# Design review: a minibinder against a Clostridium HEPN domain protein

The site on this Clostridium HEPN domain protein poses a problem of mixed chemistry. Its helices expose nonpolar side chains among acids, lysines and serines, so a binder has to cover greasy surface while accommodating polar groups that are costly to strip of water.

Target sequence: MVKKKELQKLSDRKLEELKKLYDARFYDSVVEQSGLVVEYGLKASICKNIKKDMYPEYGRYKIHEPEKLIDLANLRNDLELEKSNNIDFFVSWSLLSKWSVNFRYRPIGSSDEKESKEYIKALDDQIGGVHPWIRKHW

Starting minibinder, 85 residues: MADEPIEMLIDLLKFMVRQGFITYEEGKAELREIVEEHGLDVEAYLPRLSRVRDSGRRRRNRQARRALRRRRRIVRRQLRRAAAA

The predicted pose of the binder on its target:
């Protein structure tokens, strides 16, 4: 089991790691790992919602899909409101919500600098970033 | 998978039409351009946009048009990779 506070730290650290991977030109790795920022952050939010210090690693909590994690965190209404009021967030969430653990099996060279930068912007942008939004809910 | 990038584009176009940032005809033109550019069947995708009526209001919005340009670039890139596979 992982502590809520450790999931918060993992989410923050992963975003910084993506920036280093981008600088090193590992664009496939940025895209592949981008969803972990969201997953760790939403799992921390789930801990808050269920009032537990530890994330339950069993049953319905053993998931990775951003849309399912939103529902477990009871953030559906907040998410839809933010999407309606912030088109940059709408675009960012639309991109990140399609992330899958199966991205790890994409061919080498599947992503380039521009796509990789778009994923980091979708996470980190001051206006539309998904990561700052998740931080408000963990 | 060609459907997933096109679905992202359709979702954004629907939202922009509802908000009045673009017209329905502009949305159709955007979708048709990308679908045809990549040799995909327009009749498979265009109807997915067709149930959206615009607001009748026209709201110029630089932020929204920038968001559309960003989305189009990534969708084109993803479609080109899918076609090369």
């Amino acid at each position: 089991m992982v502590k809520k506070k450790e999931l918060q730290k993992l989410s923050d650290r992963k975003l910084e790691e993506l920036k280093k991977l981008y600088d090193a030109r590992f664009y496939d790795s940025v895209v592949e790992q981008s969803g972990l920022v969201v997953e760790y952050g939403l799992k921390a939010s789930i801990c808050k919602n269920i009032k537990k210090d530890m994330y339950p690693e069993y049953g319905r909590y053993k998931i990775h899909e951003p849309e399912k994690l939103i529902d477990l965190a009871n953030l559906r209404n907040d998410l839809e409101l933010e999407k309606s009021n912030n088109i940059d967030f709408f675009v960012s969430w639309s991109l990140l919500s399609k992330w899958s653990v199966n991205f790890r099996y994409r061919p080498i060279g599947s992503s380039d600098e521009k796509e990789s930068k778009e994923y980091i912007k979708a996470l980190d942008d001051q206006i539309g970033g998904v990561h700052p939004w998740i931080r408000k809910h963990w | 998978m060609a459907d997933e990038p096109i679905e992202m584009l359709i979702d954004l176009l629907k939202f922009m039409v509802r908000q009045g940032f673009i017209t329905y005809e502009e949305g159709k033109a955007e979708l048709r351009e990308i679908v045809e550019e990549h040799g995909l069947d327009v009749e498979a995708y265009l109807p997915r946009l067709s149930r959206v009526r615009d607001s009748g209001r026209r709201r110029r919005n630089r932020q929204a048009r920038r968001a559309l340009r960003r989305r189009r670039r990534i969708v084109r890139r993803q479609l080109r990779r899918a076609a090369a596979a």

All structures and binding outcomes here are computed predictions, with no measured affinities behind them.

In the starting model, binder helix 1 lays Met8, Leu12, Phe15 and Met16 along the target surface from Ser84 to Lys98. Binder helix 4, rich in arginine, reaches the target's Asp88, Asp112, Glu115 and Glu118. Each candidate carries script-chosen substitutions in the parent, the best binder so far, and is judged against it.

## Candidate 1: Phe15→Leu/Arg81→Leu

Binder Phe15 rests against target Ser84, Ile87 and Phe90. Binder Arg81 forms a salt bridge with target Glu115, touches Ser110 and lies near the like-charged Arg106. With both changed to leucine, the binder is predicted to underperform the parent by a wide margin.

No reliable bound arrangement emerges, so there are no new contacts to read. Lost aromatic surface and a lost ion pair may both contribute, but this candidate cannot separate them.

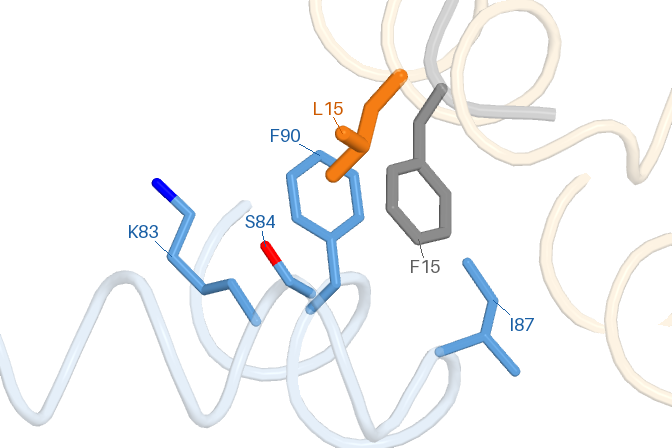
Phe15→Leu beside target Lys83, Ser84, Ile87 and Phe90, with the old side chain gray, the new one orange and target residues blue. The close-ups each come from a single predicted structure, whose polar contacts are dashed; a bond that most other predictions lack is treated as absent in the text.

## Candidate 2: Arg71→Tyr

Binder Arg71 lies against target Val91 and hydrogen-bonds to its backbone and to Ser94. With tyrosine here, modelled binding is essentially unchanged, and the parent stays.

The ring covers target Val91 and Ser94 without those hydrogen bonds, while binder Glu4 gains a salt bridge to target Lys98. Packing can apparently stand in for polar bonding at this position.

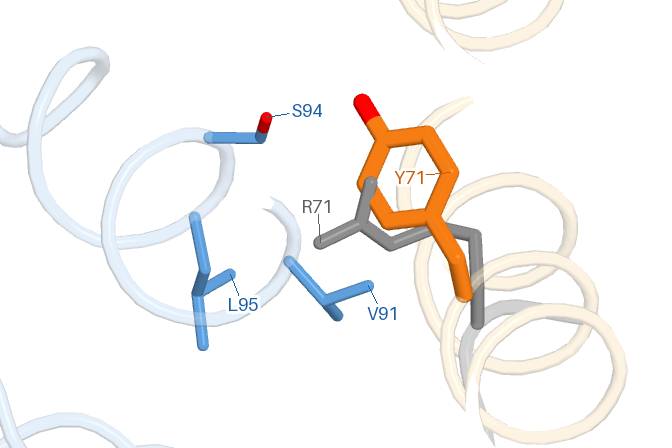
Arg71→Tyr with target Val91, Ser94 and Leu95.

## Candidate 3: Glu7→Asp

Glu7, in binder helix 1, only grazes target Lys98. Shortening it to aspartate is predicted to preserve affinity, and the substitution is not kept.

Asp7 has no lasting contact with the target, which suggests that the original glancing contact contributes little.

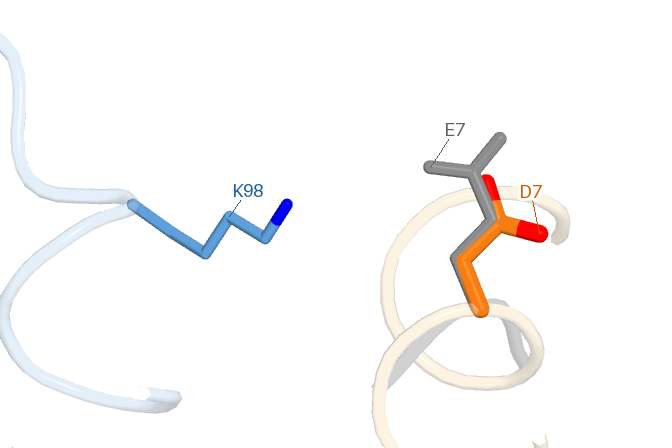
Glu7→Asp with target Lys98.

## Candidate 4: Phe15→Leu/Ile22→Met

This pair replaces the binder ring that meets target Ser84, Ile87 and Phe90, along with Ile22, a binder loop residue with no regular target partner. In the prediction, the candidate falls far short of the parent.

Leu15 retains only target Phe90, and Met22 stays off the interface. Reduced coverage of the target or altered packing within the binder could be responsible, and neither substitution can be blamed alone.

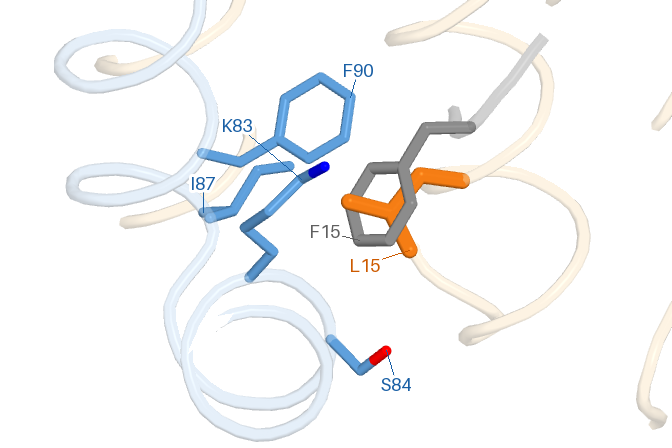
Phe15→Leu with target Lys83, Ser84, Ile87 and Phe90.

## Candidate 5: Glu7→Leu/Arg70→Ser

Binder Glu7 brushes target Lys98, while Arg70, in binder helix 4, bridges target Asp88 and Glu118 and leans on Lys121 despite their shared charge. Relative to the parent, computed binding deteriorates sharply.

Leu7 finds no stable partner, and Ser70 scarcely reaches target Glu118. Binder Arg77 also trades its salt bridge with target Asp112 for one with Glu115. Serine may be too short to engage this charged patch, although the leucine could carry its own cost.

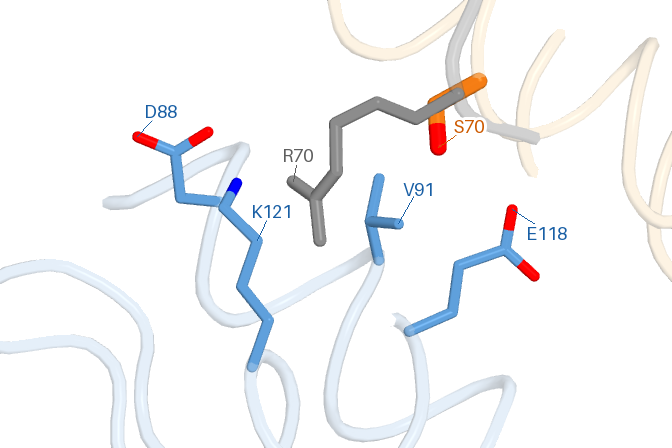
Arg70→Ser with target Asp88, Val91, Glu118 and Lys121.

## Candidate 6: Arg70→Glu/Arg71→Glu

Both substitutions reverse a charge. Binder Arg70 pairs with target Asp88 and Glu118, and binder Arg71 hydrogen-bonds to target Ser94 and the Val91 backbone. The double reversal is predicted to leave affinity about level, so the parent stands.

Glu70 forms a salt bridge with target Lys121, and Glu71 keeps a hydrogen bond to target Ser94. Because the target offers both charges near binder position 70, a long side chain of either sign can plausibly find a partner.

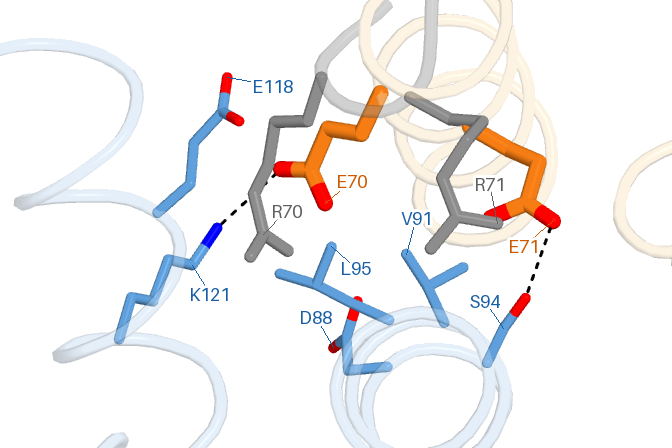
Arg70→Glu/Arg71→Glu with target Asp88, Val91, Ser94, Leu95, Glu118 and Lys121.

## Candidate 7: Asp11→Thr

Asp11, in binder helix 1, makes only marginal contact with target Phe90. The threonine variant is predicted to underperform the parent severely.

It has no dependable docked position, and so slight an original contact does not explain the loss. Aspartate may have an electrostatic or structural role that threonine cannot fill.

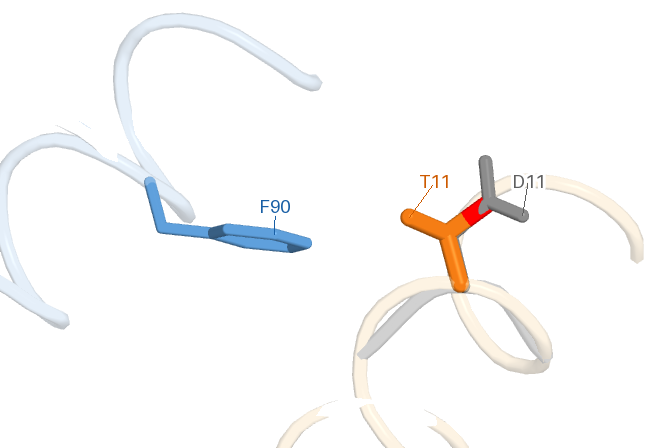
Asp11→Thr near target Phe90, with the variant laid onto the parent's pose.

## Candidate 8: Gln19→Lys/Gln63→Arg

Gln19, in binder helix 1, has no persistent target contact. Gln63, in binder helix 4, touches target Ile87 and Asp88 and hydrogen-bonds to the latter. With lysine and arginine in their places, predicted binding improves, and this candidate becomes the parent.

Lys19 hydrogen-bonds to the side chain and backbone of target Ser84. Arg63 forms a salt bridge with target Asp88 and a hydrogen bond with Asn86. These longer donors probably secure the polar rim around target Ile87, though the credit belongs to the pair.

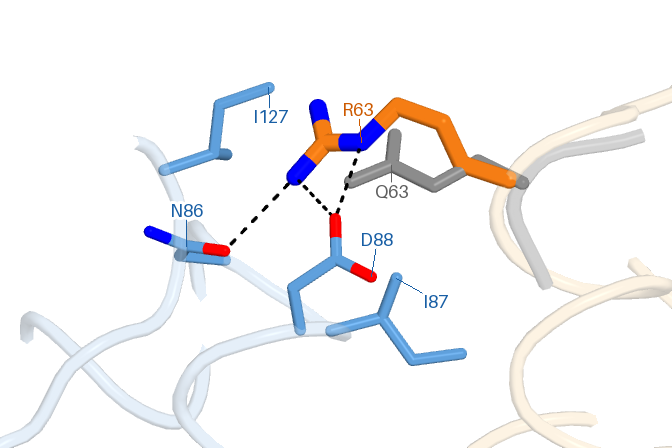
Gln63→Arg with target Asn86, Ile87, Asp88 and Ile127.

## Candidate 9: Phe15→Leu

Binder Phe15 still meets target Ser84, Ile87 and Phe90 in the new parent. Leucine, now introduced alone, is expected to preserve affinity and is not adopted.

Leu15 holds target Ser84 and Phe90 but loses Ile87, so the ring appears dispensable here. The earlier losses may stem from the accompanying substitutions, or binder Lys19 and Arg63 may now cushion the change.

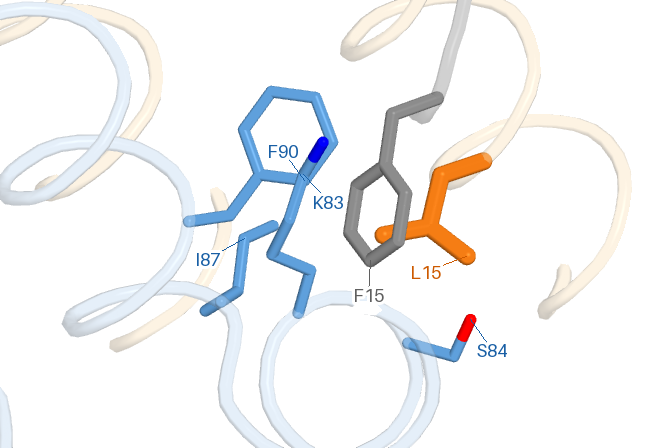
Phe15→Leu with target Lys83, Ser84, Ile87 and Phe90.

## Candidate 10: Asp11→Ala

Binder Asp11, at the fringe of target Phe90, is trimmed to alanine. The modelled binder performs far worse than the parent.

Ala11 still skims target Phe90, but binder Lys19 loses its hydrogen bond to the target Ser84 backbone, and binder Arg71 loses those to target Val91 and Ser94. Alanine favors helices, so poor helix formation is unlikely to explain both this result and the threonine one. The missing carboxylate is the likelier cause, although no direct contact shows why.

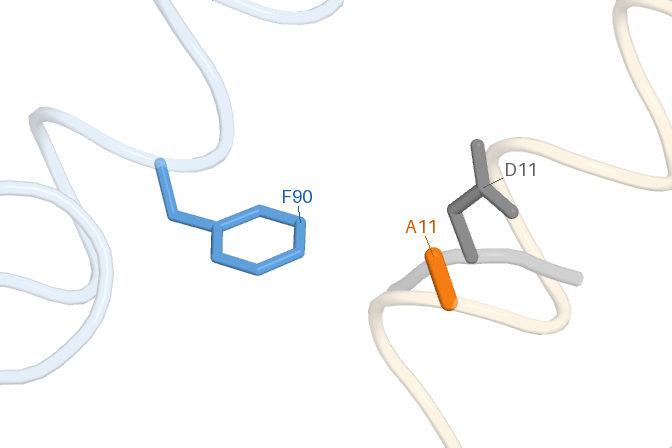
Asp11→Ala with target Phe90.

## Candidate 11: Asn61→Ser

Asn61 sits in a binder loop and has no sustained contact with the target. With serine, computed binding improves on the parent, and the substitution is carried forward.

Ser61 does not engage the target either. Nearby, binder Arg63 settles against target Asp88, while binder Ile74 loses touch with target Leu95. The loop may influence how helix 4 sits, but the contacts do not establish a cause.

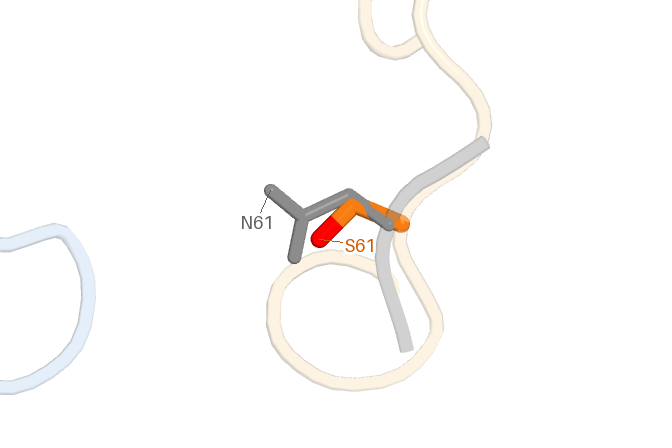
Asn61→Ser, with no target residue close enough to be drawn.

## Candidate 12: Met1→Ser/Phe15→Leu

Met1, at the binder's amino terminus, has no steady target partner, while binder Phe15 covers target Ser84, Ile87 and Phe90. Together the substitutions are predicted to maintain affinity, and neither is kept.

Ser1 remains uninvolved, and Leu15 again meets target Ser84 and Phe90. This supports the reading that leucine suffices in a binder carrying Lys19 and Arg63.

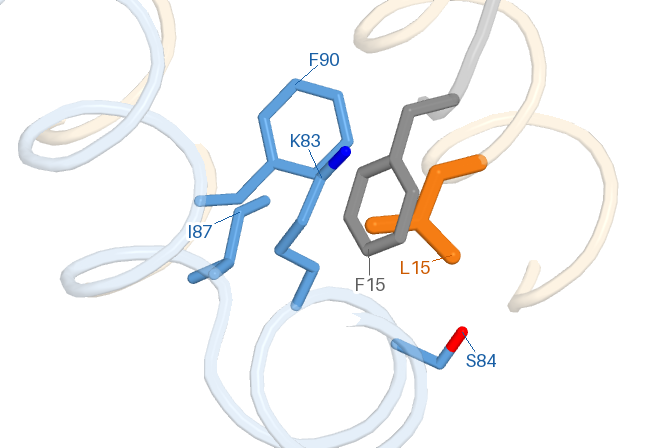
Phe15→Leu with target Lys83, Ser84, Ile87 and Phe90.

## Candidate 13: Ile6→Met

Ile6 belongs to binder helix 1 but takes no regular part in the interface. With methionine there, the binder is predicted to perform like the parent, which is retained.

Met6 also lacks a target partner. Binder Glu7 gains a salt bridge to target Lys98, and binder Arg63 loses packing against target Ile87 and Asp88; these shifts seem either minor or offsetting.

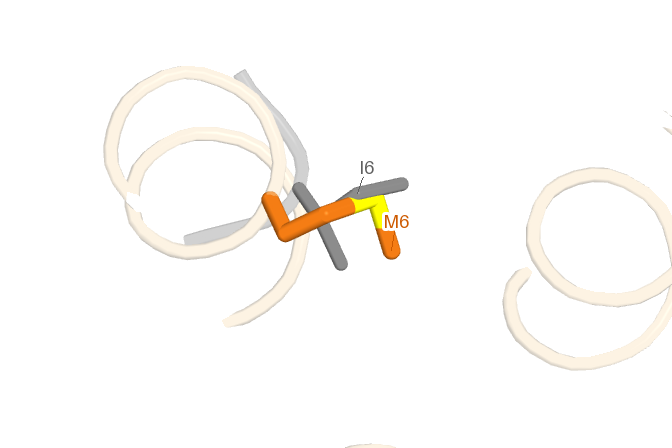
Ile6→Met, with no target residue near enough to show.

## Candidate 14: Arg71→Met

Binder Arg71 contacts target Val91, donating hydrogen bonds to its backbone and to Ser94. On changing it to methionine, modelled binding improves, giving a new parent.

Met71 rests on target Val91 without hydrogen bonds. Neighboring binder Arg70 now touches that valine too, and hydrogen-bonds to target Ser92 and the Asp88 backbone. A flexible nonpolar chain may cover the valine without the cost of burying a polar group, which could explain why tyrosine and glutamate bring no comparable gain.

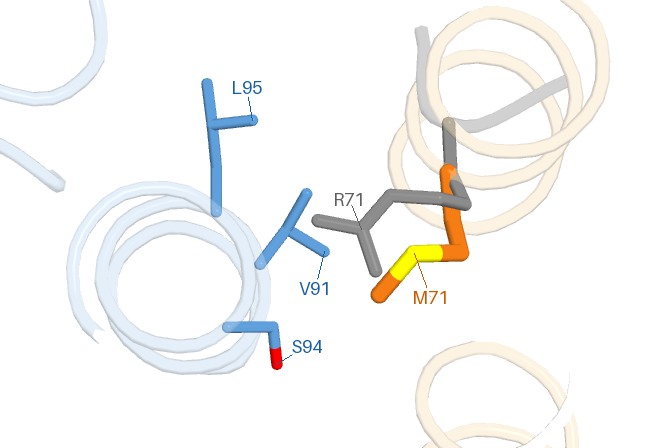
Arg71→Met with target Val91, Ser94 and Leu95.

## Candidate 15: Met16→Trp

Met16, in binder helix 1, sits against target Ile87. Enlarging it to tryptophan is predicted to reduce affinity, so methionine stays.

Trp16 still reaches target Ile87, but binder Leu12 and Phe15 lose contact with that residue, and Leu12 also leaves target Val91. The rigid indole probably crowds its neighbors away from the nonpolar patch.

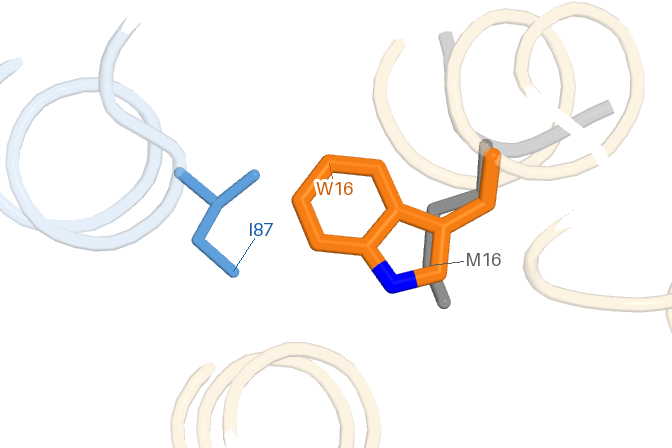
Met16→Trp with target Ile87.

## Candidate 16: Ile74→Ala/Arg77→Lys

In binder helix 4, Ile74 touches target Leu95 and Glu118, while Arg77 pairs with target Asp112 and lies along Glu115. The candidate is computed to match the parent and does not replace it.

Ala74 hardly reaches target Leu95, which binder Met8 now contacts. Lys77 preserves the arginine's interactions and adds a hydrogen bond to the target Ser110 backbone. Either both changes are tolerated, or a gain at one masks a loss at the other.

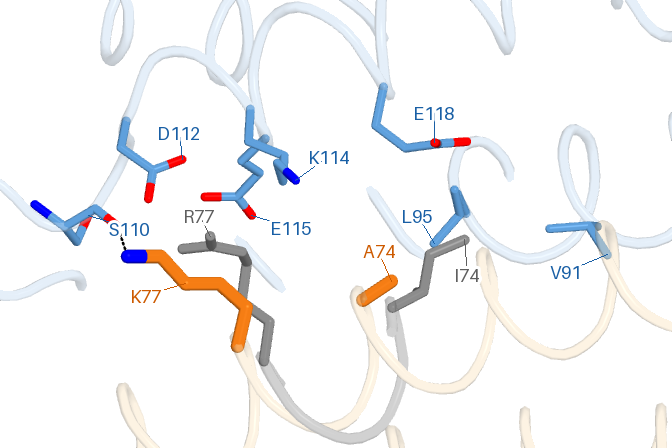
Ile74→Ala/Arg77→Lys with target residues including Leu95, Ser110, Asp112, Glu115 and Glu118.

## Candidate 17: Ala44→Lys

Ala44 lies in binder helix 3, outside the contact surface. With lysine, predicted binding remains about the same, and the parent is kept.

Lys44 makes no stable target contact, so its charge presumably has nothing there to pair with.

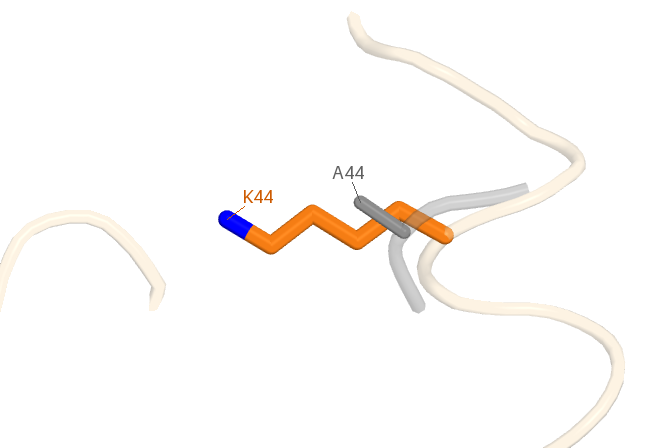
Ala44→Lys, with no target residue close enough to be drawn.

## The resulting design: Gln19→Lys/Asn61→Ser/Gln63→Arg/Arg71→Met

Candidate 14 is the best design overall. It is predicted to bind far better than the starting minibinder, and its interface is modelled with confidence.

Final sequence: MADEPIEMLIDLLKFMVRKGFITYEEGKAELREIVEEHGLDVEAYLPRLSRVRDSGRRRRSRRARRALRRMRRIVRRQLRRAAAA

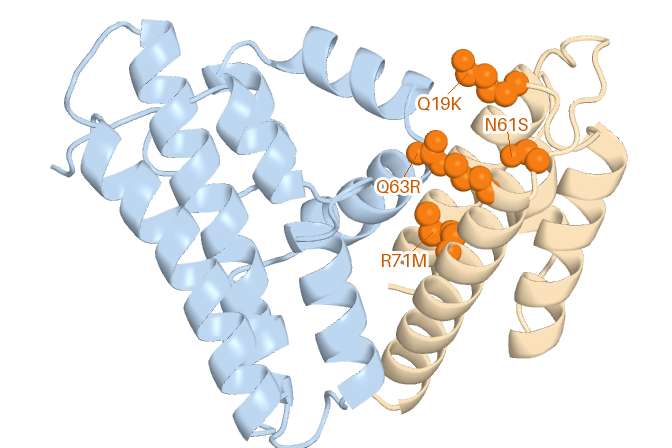
The whole final complex, with the target pale blue, the binder pale orange and side chains that differ from the start as orange spheres.

## What this target wants from a binder

The predictions favor a nonpolar center of moderate bulk over target Ile87, Phe90 and Val91, supplied by binder Leu12, Phe15, Met16, Phe21, Ala67 and Met71. Methionine is the best residue tried at binder position 71. Leucine can serve at 15, though this is seen only with binder Lys19 and Arg63 present.

Around that center, the models favor long charged side chains: binder Lys19 at target Ser84, Arg63 at target Asn86 and Asp88, and Arg70 at target Ser92 and Glu118. Binder Arg77 and Arg81 extend the interface to target Asp112 and Glu115. Glutamate at binder position 70 and lysine at 77 are tolerated within paired substitutions, suggesting that reaching a complementary partner matters more than having arginine.

The predictions also favor keeping binder Asp11 and Ser61, although their contacts give little hint of their value. They argue against tryptophan at binder position 16 and, less certainly because the evidence comes from pairs, against serine at 70 and leucine at 81.